# A Minibinder for a Bacteroidota Thioesterase

The target was a thioesterase from Bacteroidota, a type of enzyme that hydrolyses thioester bonds. Its site comprised the edge of a β-strand, a neighbouring helix and several flanking loops.

Target sequence: MARVKIDMPSAYRFSCAIPVRIGDVNYGGHLGNDAVVSILHESRLQFLASIGCTELDAFGTAMIMADLAVLYKGEGFYGDILTVEVTADELTSAGFDLFYRISAERDGKTAVLAEAKTGMICFNYEQRKVARLPEALKQKLI

Starting minibinder, 69 residues: RRYRVVAEPVDADGNGEALEELGFSPESLLRLGRLFFADLDAPDAELVVVIARGDRSVIVRFRLEPVDD

Modelled complex:
């Protein structure tokens, strides 16, 4: 728990484009580190939508984020159109990990700005309990 | 019942100064915690966040505390 080592995947199955907006930049004109976390959340919602889900309804269950790891590697700027790549892995009986890579184009080259992982756990809000990963969801994630 | 979000830096060298050096303000940490707990009705839940840049990393634990008044 105190030591961070994240084996990032070599391939991602989903990507989306998220523009950096003026509200995402800090006083110095750079993409804020907290804004990066918000961008991860947006990309997760878009990924879930692409497989027919929301965080509150994923084939009969909800999901919650149990942990987050963010590795900041580069700077983002207003006007960037970020590519956010998302893939699921590490499936268990009750959850899965999402892996993220945020990049931007700089002078014809791809600059990686951040890599991240969120631990996701299926959850039943009415019972206030961890729930099983539905088979239908599992089939969409693999 | 009313709750507030508490963010507690937890790392080997742990303190809020390390978070500011990594580019996180106290306000940005609380905003993150509020986003996590906004849709979660589980007051004993915890969120663990790891923030890393280069060779530096910080672990932050978010939890809810009840507000009595």
């Amino acid at each position: 728990m105190a030591r961070v080592k994240i084996d990032m995947p070599s391939a991602y199955r989903f990507s989306c484009a998220i523009p950096v907006r003026i509200g995402d930049v800090n006083y110095g004109g750079h993409l804020g580190n907290d804004a990066v976390v918000s961008i991860l959340h947006e990309s997760r919602l878009q990924f879930l939508a692409s497989i027919g889900c929301t965080e509150l309804d994923a084939f009969g269950t909800a999901m919650i984020m149990a942990d987050l790891a963010v590795l900041y590697k580069g700077e983002g700027f207003y006007g960037d159109i970020l590519t956010v790549e998302v893939t699921a892995d590490e499936l268990t009986s009750a959850g899965f990990d999402l892996f993220y890579r945020i990049s931007a184009e700089r002078d014809g080259k791809t600059a990686v700005l951040a890599e991240a992982k969120t631990g996701m756990i299926c959850f039943n809000y009415e019972q206030r309990k961890v729930a099983r990963l539905p088979e239908a969801l599992k089939q969409k994630l693999i | 019942r009313r709750y507030r979000v508490v963010a507690e830096p937890v790392d080997a060298d742990g303190n809020g100064e390390a978070l500011e050096e990594l580019g996180f303000s106290p306000e940005s940490l609380l905003r993150l915690g509020r986003l996590f707990f906004a849709d979660l009705d589980a007051p004993d839940a915890e969120l663990v966040v790891v923030i890393a840049r280069g060779d530096r990393s910080v672990i932050v634990r978010f939890r809810l505390e009840p507000v009595d008044d």

All structures and outcomes described here were computed from a structural model, so they are plausible predictions that no measurement has verified.

In the starting design, the binder's second strand paired with the target's strand from Leu68 to Tyr72. Its second helix lay against target Asp34, Val37 and Met65, while the loops on either side reached target Asn33, Ile64, Tyr125 and Arg128. Each mutant was made from the running best and compared with it.

## The paired strands and the adjoining helix

The first mutant combined L32M, R53Q and I59R. Binder Leu32 had rested on target Val37, and Arg53 had hydrogen-bonded to target Asn33, lain against Tyr72 and formed a salt bridge with Glu75. Ile59 had no consistent partner. The set was predicted to be neutral and was not kept. Met32 reached target Asp34 as well as Val37, whereas Gln53 retained only Tyr72, so gains and losses may have cancelled.

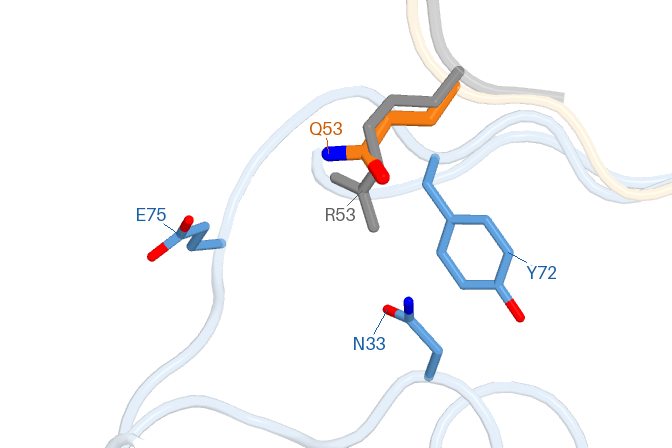
R53Q beside target Asn33, Tyr72 and Glu75, with the old side chain gray, the new one orange and the target's residues blue. Only one of the repeated predictions is pictured each time, with dashes for its possible hydrogen bonds; a bond that most other predictions lack is treated as absent in the text.

Next came S28A, V48T and I59P. Binder Ser28 had touched target Asp34, the Val48 backbone had paired with target Leu68, and Ile59 lay outside the interface. This mutant scored about level with the starting design, which stayed in place. Ala28 and Thr48 only grazed the target. Proline lacks a backbone NH and usually suits strands poorly, but no net penalty appeared.

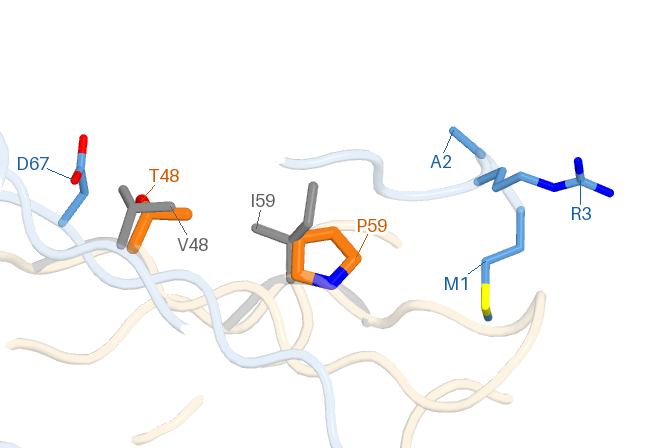
V48T and I59P, with target Met1, Ala2, Arg3 and Asp67.

Another mutant joined L47I to V48T and I59R. Binder Leu47 had lain against target Met65 and Asp67, beside the backbone link from Val48 to target Leu68, while Ile59 made no lasting contact. The combination was predicted to stabilize the complex and became the running best. Ile47 kept Met65, and the Thr48 backbone bonded to both Ala66 and Leu68 of the target. In the binder's helix, Leu32, Leu35 and Phe36 gained contact with target Asp34, Ser38 and Val37, respectively. β-branched residues favor extended backbones, which may have helped lengthen the pairing, but no change was tested alone.

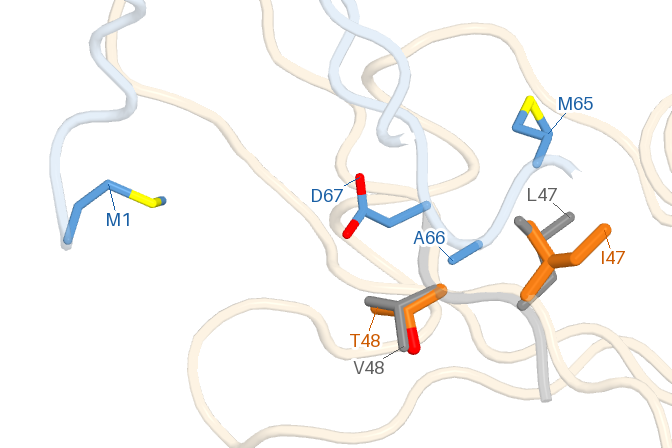
L47I and V48T, with target Met65, Ala66 and Asp67.

L35I, R53H and D55N followed. Binder Leu35 had touched target Ser38, Arg53 had engaged target Asn33 and Tyr72, and Asp55 had brushed target Met1. Predicted affinity fell, and the changes were dropped. His53 stayed on Tyr72 without the hydrogen bond to Asn33, and Ile35 made only glancing contact. Placing a β-branched residue in a helix may have contributed, although its effect could not be separated from the others.

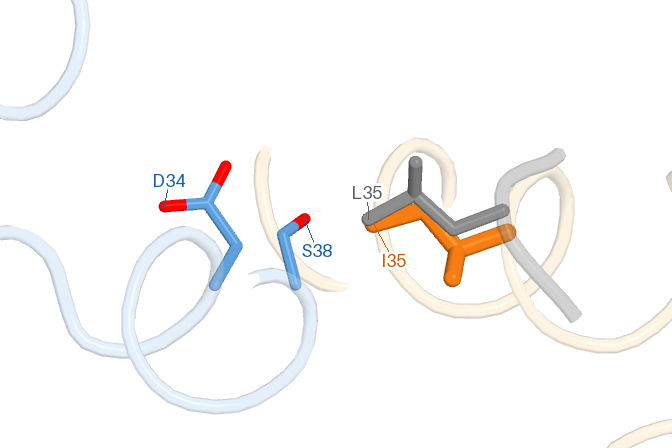
L35I near target Asp34 and Ser38.

The next mutant carried L32R, L40Q and D55H. Binder Leu32 had covered target Asp34 and Val37, Leu40 had sat on target Ile64, and Asp55 lay at the fringe near target Met1. It scored far below the running best and was discarded. The model could not place the binder reliably, leaving no new contacts to interpret. A likely cause was the replacement of leucines by polar residues opposite nonpolar target side chains.

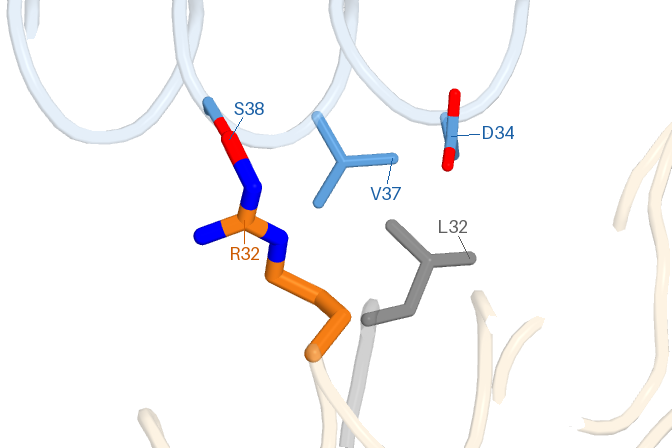
L32R with target Asp34, Val37 and Ser38.

I47T altered only the binder strand residue that leaned on target Met65. It was predicted to be deleterious, so Ile47 remained. The mutant's position on the target was uncertain. Threonine is β-branched like isoleucine, but smaller and polar; since both leucine and isoleucine had contacted Met65, hydrophobic bulk probably mattered here in addition to strand preference.

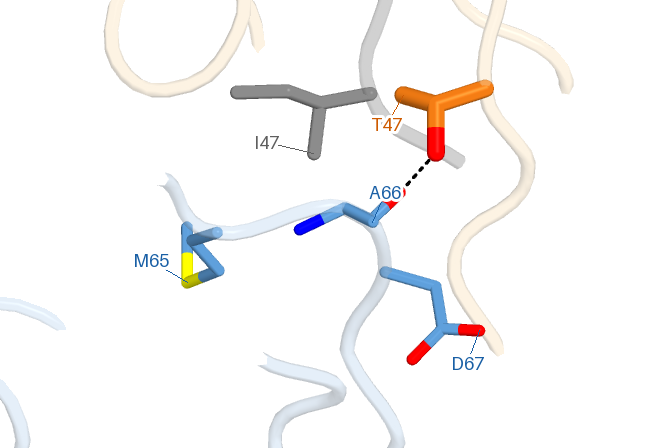
I47T beside target Met65, Ala66 and Asp67.

F36Y, D39R and E46I were made together. Binder Phe36 had nestled among target Val37, Met65 and Leu68, while Asp39 and Glu46 had skimmed target His41 and Ala66, respectively. The mutant was inferior by the score and was set aside. No dependable binding arrangement emerged. A tyrosine hydroxyl might have fitted poorly in that nonpolar patch, but either accompanying change could also have been responsible.

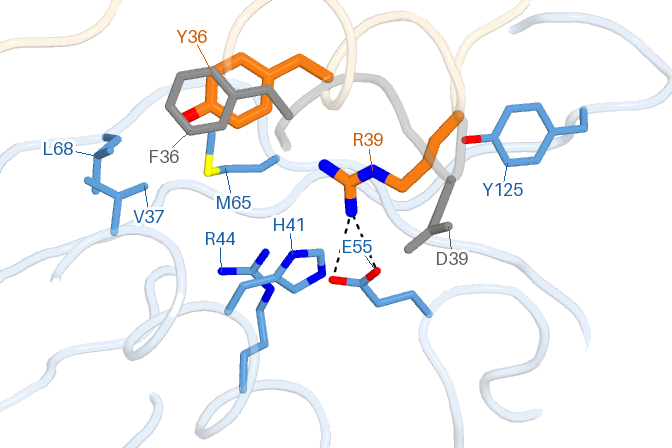
F36Y and D39R, with target residues including Val37, His41, Met65 and Leu68.

## The ends of the strand and the flanking loops

A45I enlarged a binder loop residue that had made no regular contact with the target. Predicted affinity rose, and the mutant became the running best. Ile45 reached target Ile64, suggesting that the larger side chain covered nonpolar surface beyond the reach of alanine. Elsewhere, binder Phe24 gained contact with target Asp34, and binder Ala52 lost contact with target Leu71.

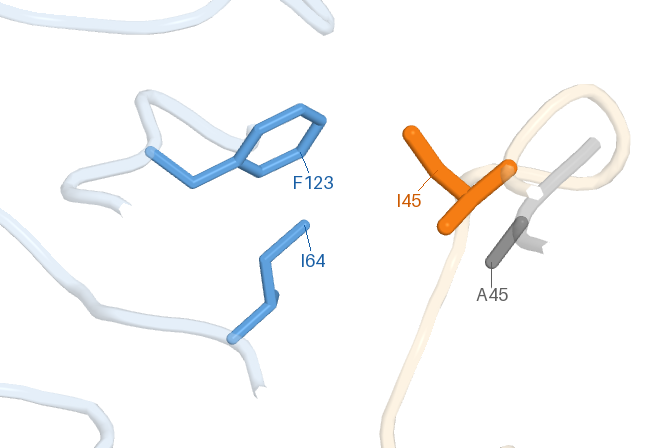
A45I near target Ile64 and Phe123.

Toward the other end of the binder's strand, I51F replaced a residue that had rested against target Tyr72. The change was predicted to be beneficial and was carried forward. Phe51 spanned both Val70 and Tyr72 of the target. These side chains project from the same face of their strand, and a broad aromatic ring probably covered them more fully than isoleucine could.

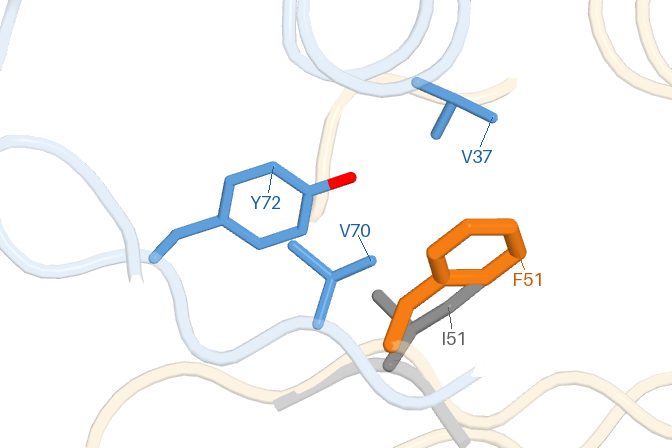
I51F with target Val37, Val70 and Tyr72.

A18D placed a charge in the binder's first helix, where Ala18 had no persistent target contact. The score hardly moved, and alanine was retained. Asp18 also stayed clear of the target, consistent with a position that had little part in recognition.

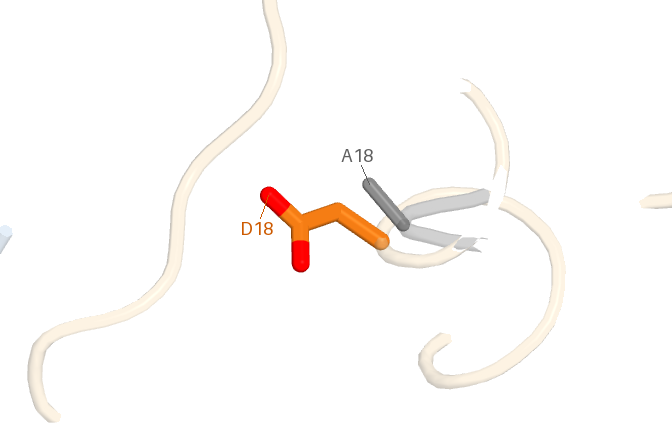
A18D, with no target residue close enough to be drawn.

D44E lengthened an acidic binder residue that had only just reached target Arg128. It was predicted to be neutral, leaving the running best unchanged. Glu44 did form a salt bridge with Arg128. Exposed ion pairs often yield little, because both partners give up water and freedom of motion, and that may have applied here.

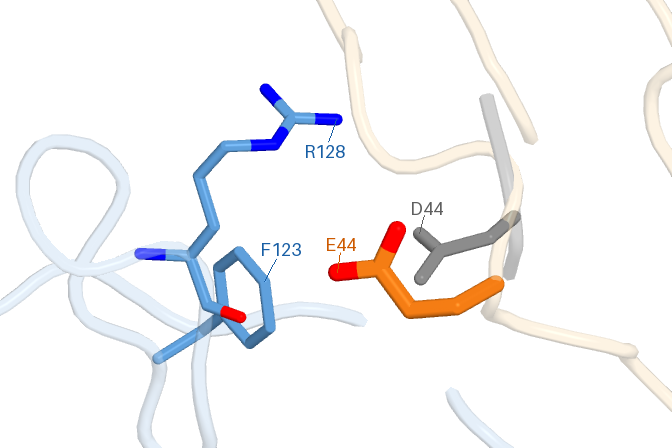
D44E beside target Phe123 and Arg128.

G23N added a side chain at a binder loop position that, in the running best, had no regular partner. The mutant scored about the same and was not adopted. Asn23 merely brushed target Asn33. Contacts also appeared between binder Asp13 and target Met1, and between binder Asp41 and target Tyr125, without evident net benefit.

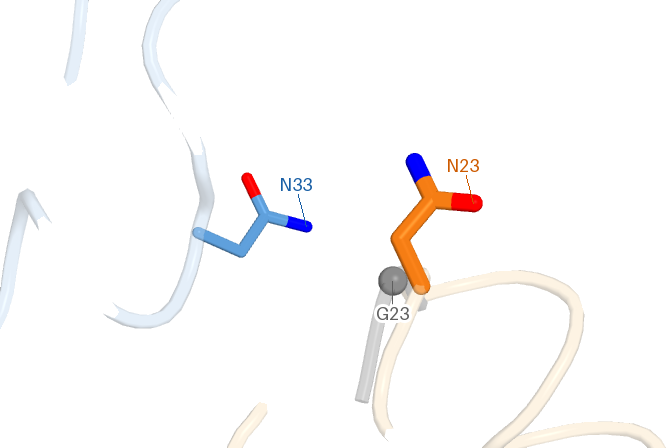
G23N near target Asn33.

## The nonpolar centre and its rim

A42V, V49R and S57N made up the next mutant. Binder Ala42 had touched target Phe123, Val49 had lain on target Leu68, and Ser57 had grazed target Met1 and Val4. These changes were predicted to destabilize the complex severely and were rejected. The binder no longer had a well-defined placement. Forcing a charged arginine against Leu68, amid the paired strands, was a plausible cause, though it was not isolated.

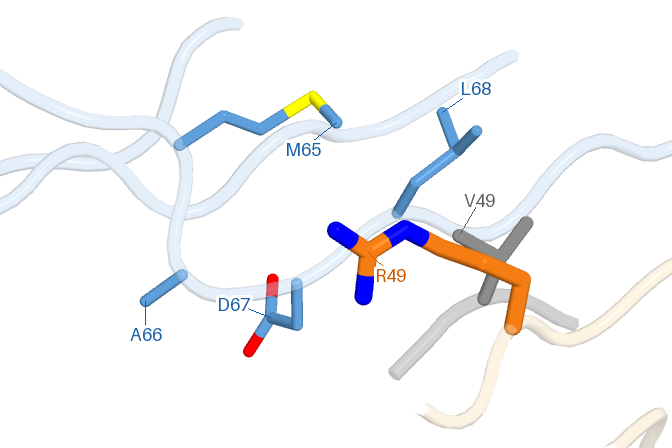
V49R with target Met65, Ala66, Asp67 and Leu68.

F36E exchanged the binder ring that contacted target Val37 and Met65 for a carboxylate. Predicted affinity fell steeply, and Phe36 stayed. Glu36 still touched Val37 and hydrogen-bonded to target Ser38 and His41, but it left Met65, which binder Phe37 now contacted. The backbone bond from binder Thr48 to target Ala66 disappeared, as did the contact between binder Leu40 and target Tyr125. The new hydrogen bonds apparently could not repay the loss of aromatic packing and the cost of a charge in nonpolar surroundings.

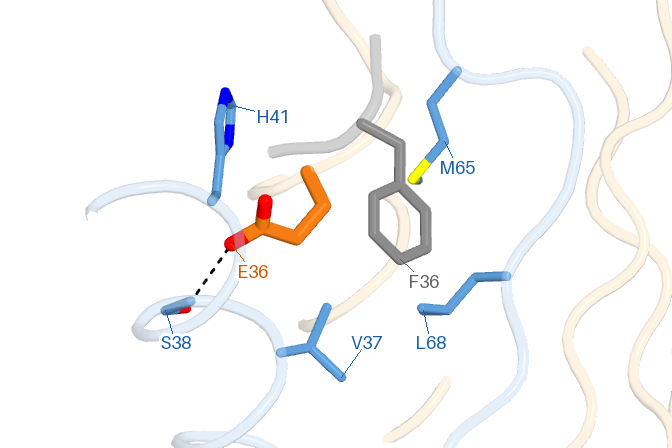
F36E among target Val37, Ser38, His41, Met65 and Leu68.

D44Y put an aromatic ring where binder Asp44 had skimmed target Arg128. The mutant was neither clearly superior nor inferior by the score, and aspartate remained. Tyr44 lay against target Phe123 and Arg128. As with glutamate, added contact brought no clear gain, suggesting a tolerant position at the rim.

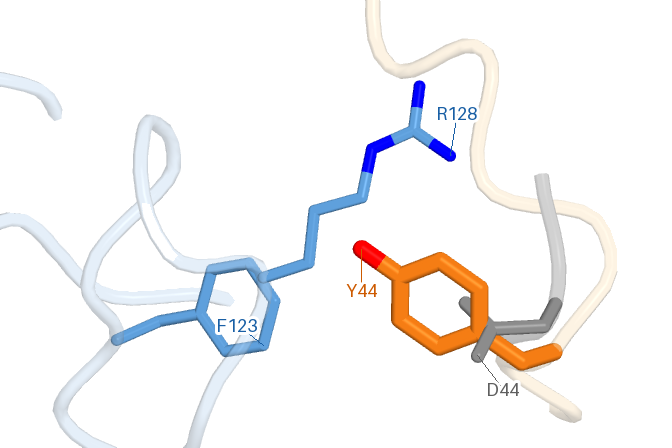
D44Y beside target Phe123 and Arg128.

F24Y, F36D and A52F were then combined. Binder Phe24 had touched target Asn33 and Asp34, and Phe36 had covered target Val37 and Met65. Ala52 had sat against target Val4 while its backbone paired with Val70 and Tyr72. The mutant was far inferior by the score and was abandoned. Its modelled complex was too uncertain to read. The result for F36E made an acid at position 36 a strong suspect, although a bulky Phe52 might also have crowded the paired strands.

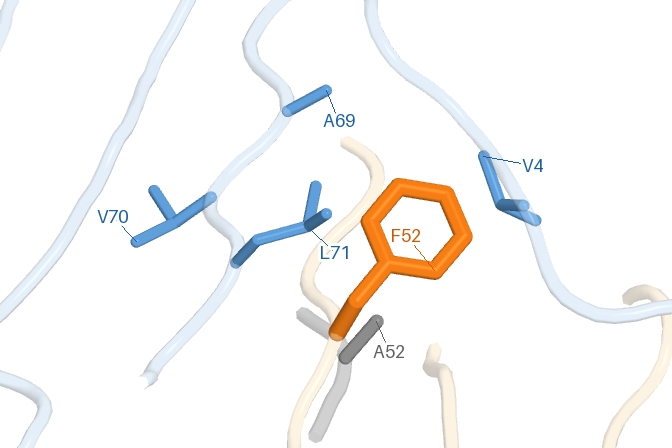
A52F with target Val4, Ala69, Val70 and Leu71.

R53K swapped one basic binder residue for another; in the running best, Arg53 contacted only target Tyr72. Predicted affinity was essentially unchanged, and arginine was kept. Lys53 preserved that contact and formed a salt bridge with target Glu75. Arginine had made the same bridge in the starting design, so the two residues probably served much the same role.

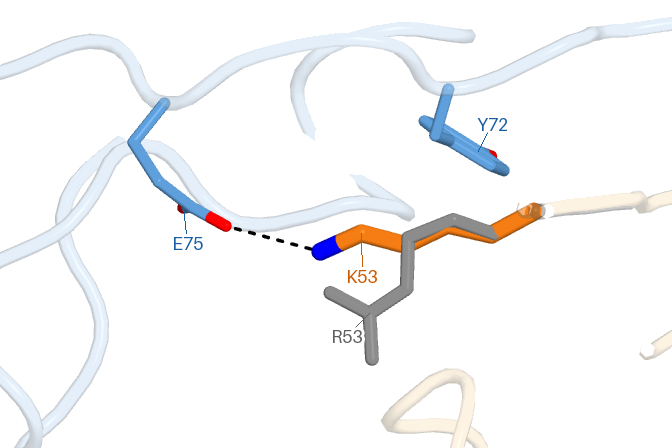
R53K near target Tyr72 and Glu75.

E8D, S28T and A42S altered separate parts of the binder. Glu8 had no steady partner, Ser28 had lightly touched target Asp34, and Ala42 had rested on target Phe123. The mutant scored above the running best and replaced it. Thr28 sat more closely against Asp34, Ser42 only grazed target Phe123 and Arg128, and binder Leu40 gained contact with Phe123. Asp8 remained outside the interface. Closer helix packing or a small loop adjustment may have helped, but the credit belonged to the set.

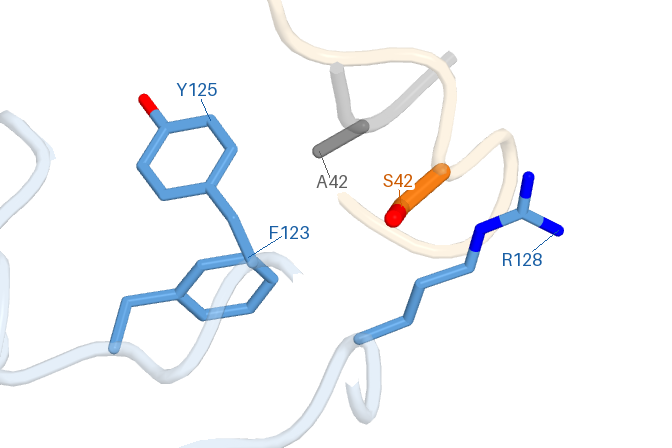
A42S with target Phe123, Tyr125 and Arg128.

## The interface as a whole

That mutant was the overall best and scored far above the starting design. It carried E8D, S28T, A42S, A45I, L47I, V48T, I51F and I59R.

Final sequence: RRYRVVADPVDADGNGEALEELGFSPETLLRLGRLFFADLDSPDIEITVVFARGDRSVRVRFRLEPVDD

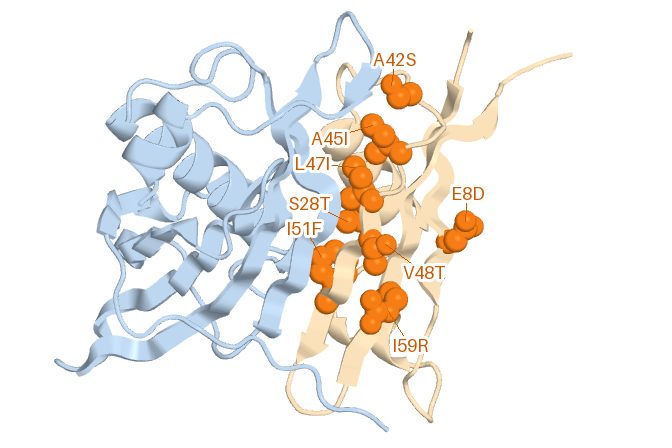
The whole final complex, with the target pale blue, the binder pale orange and the side chains that differ from the start as orange spheres.

The predictions favored a binder strand whose backbone, at positions 48, 50 and 52, paired with the target from Ala66 to Tyr72. Its preferred side chains were mostly β-branched or hydrophobic: Thr48, Val49 against target Leu68, Val50 and a small Ala52 against target Val4, and an aromatic ring at 51 across target Val70 and Tyr72. Isoleucine was favored over threonine at 47, although it had no steady target contact in the final model.

Beside the strand, the favored design placed Phe36 on target Val37 and Met65, Leu32 on Val37, and the aliphatic Leu40 and Ile45 on target Ile64 and Phe123. Around this centre, binder Phe24 and Thr28 met target Asp34, while binder Arg31, Asp41 and Arg53 formed salt bridges with target Asp34, Arg128 and Glu75, respectively. Added contacts at binder positions 23 and 44 brought no clear predicted gain.

The predictions argued most directly against an acid at binder position 36 and a small polar residue at 47. Less directly, through combined changes, they argued against charged or polar residues at 32, 40 and 49, and bulk at 52. Overall, they favored preserving the backbone pairing and extending hydrophobic cover at both of its ends.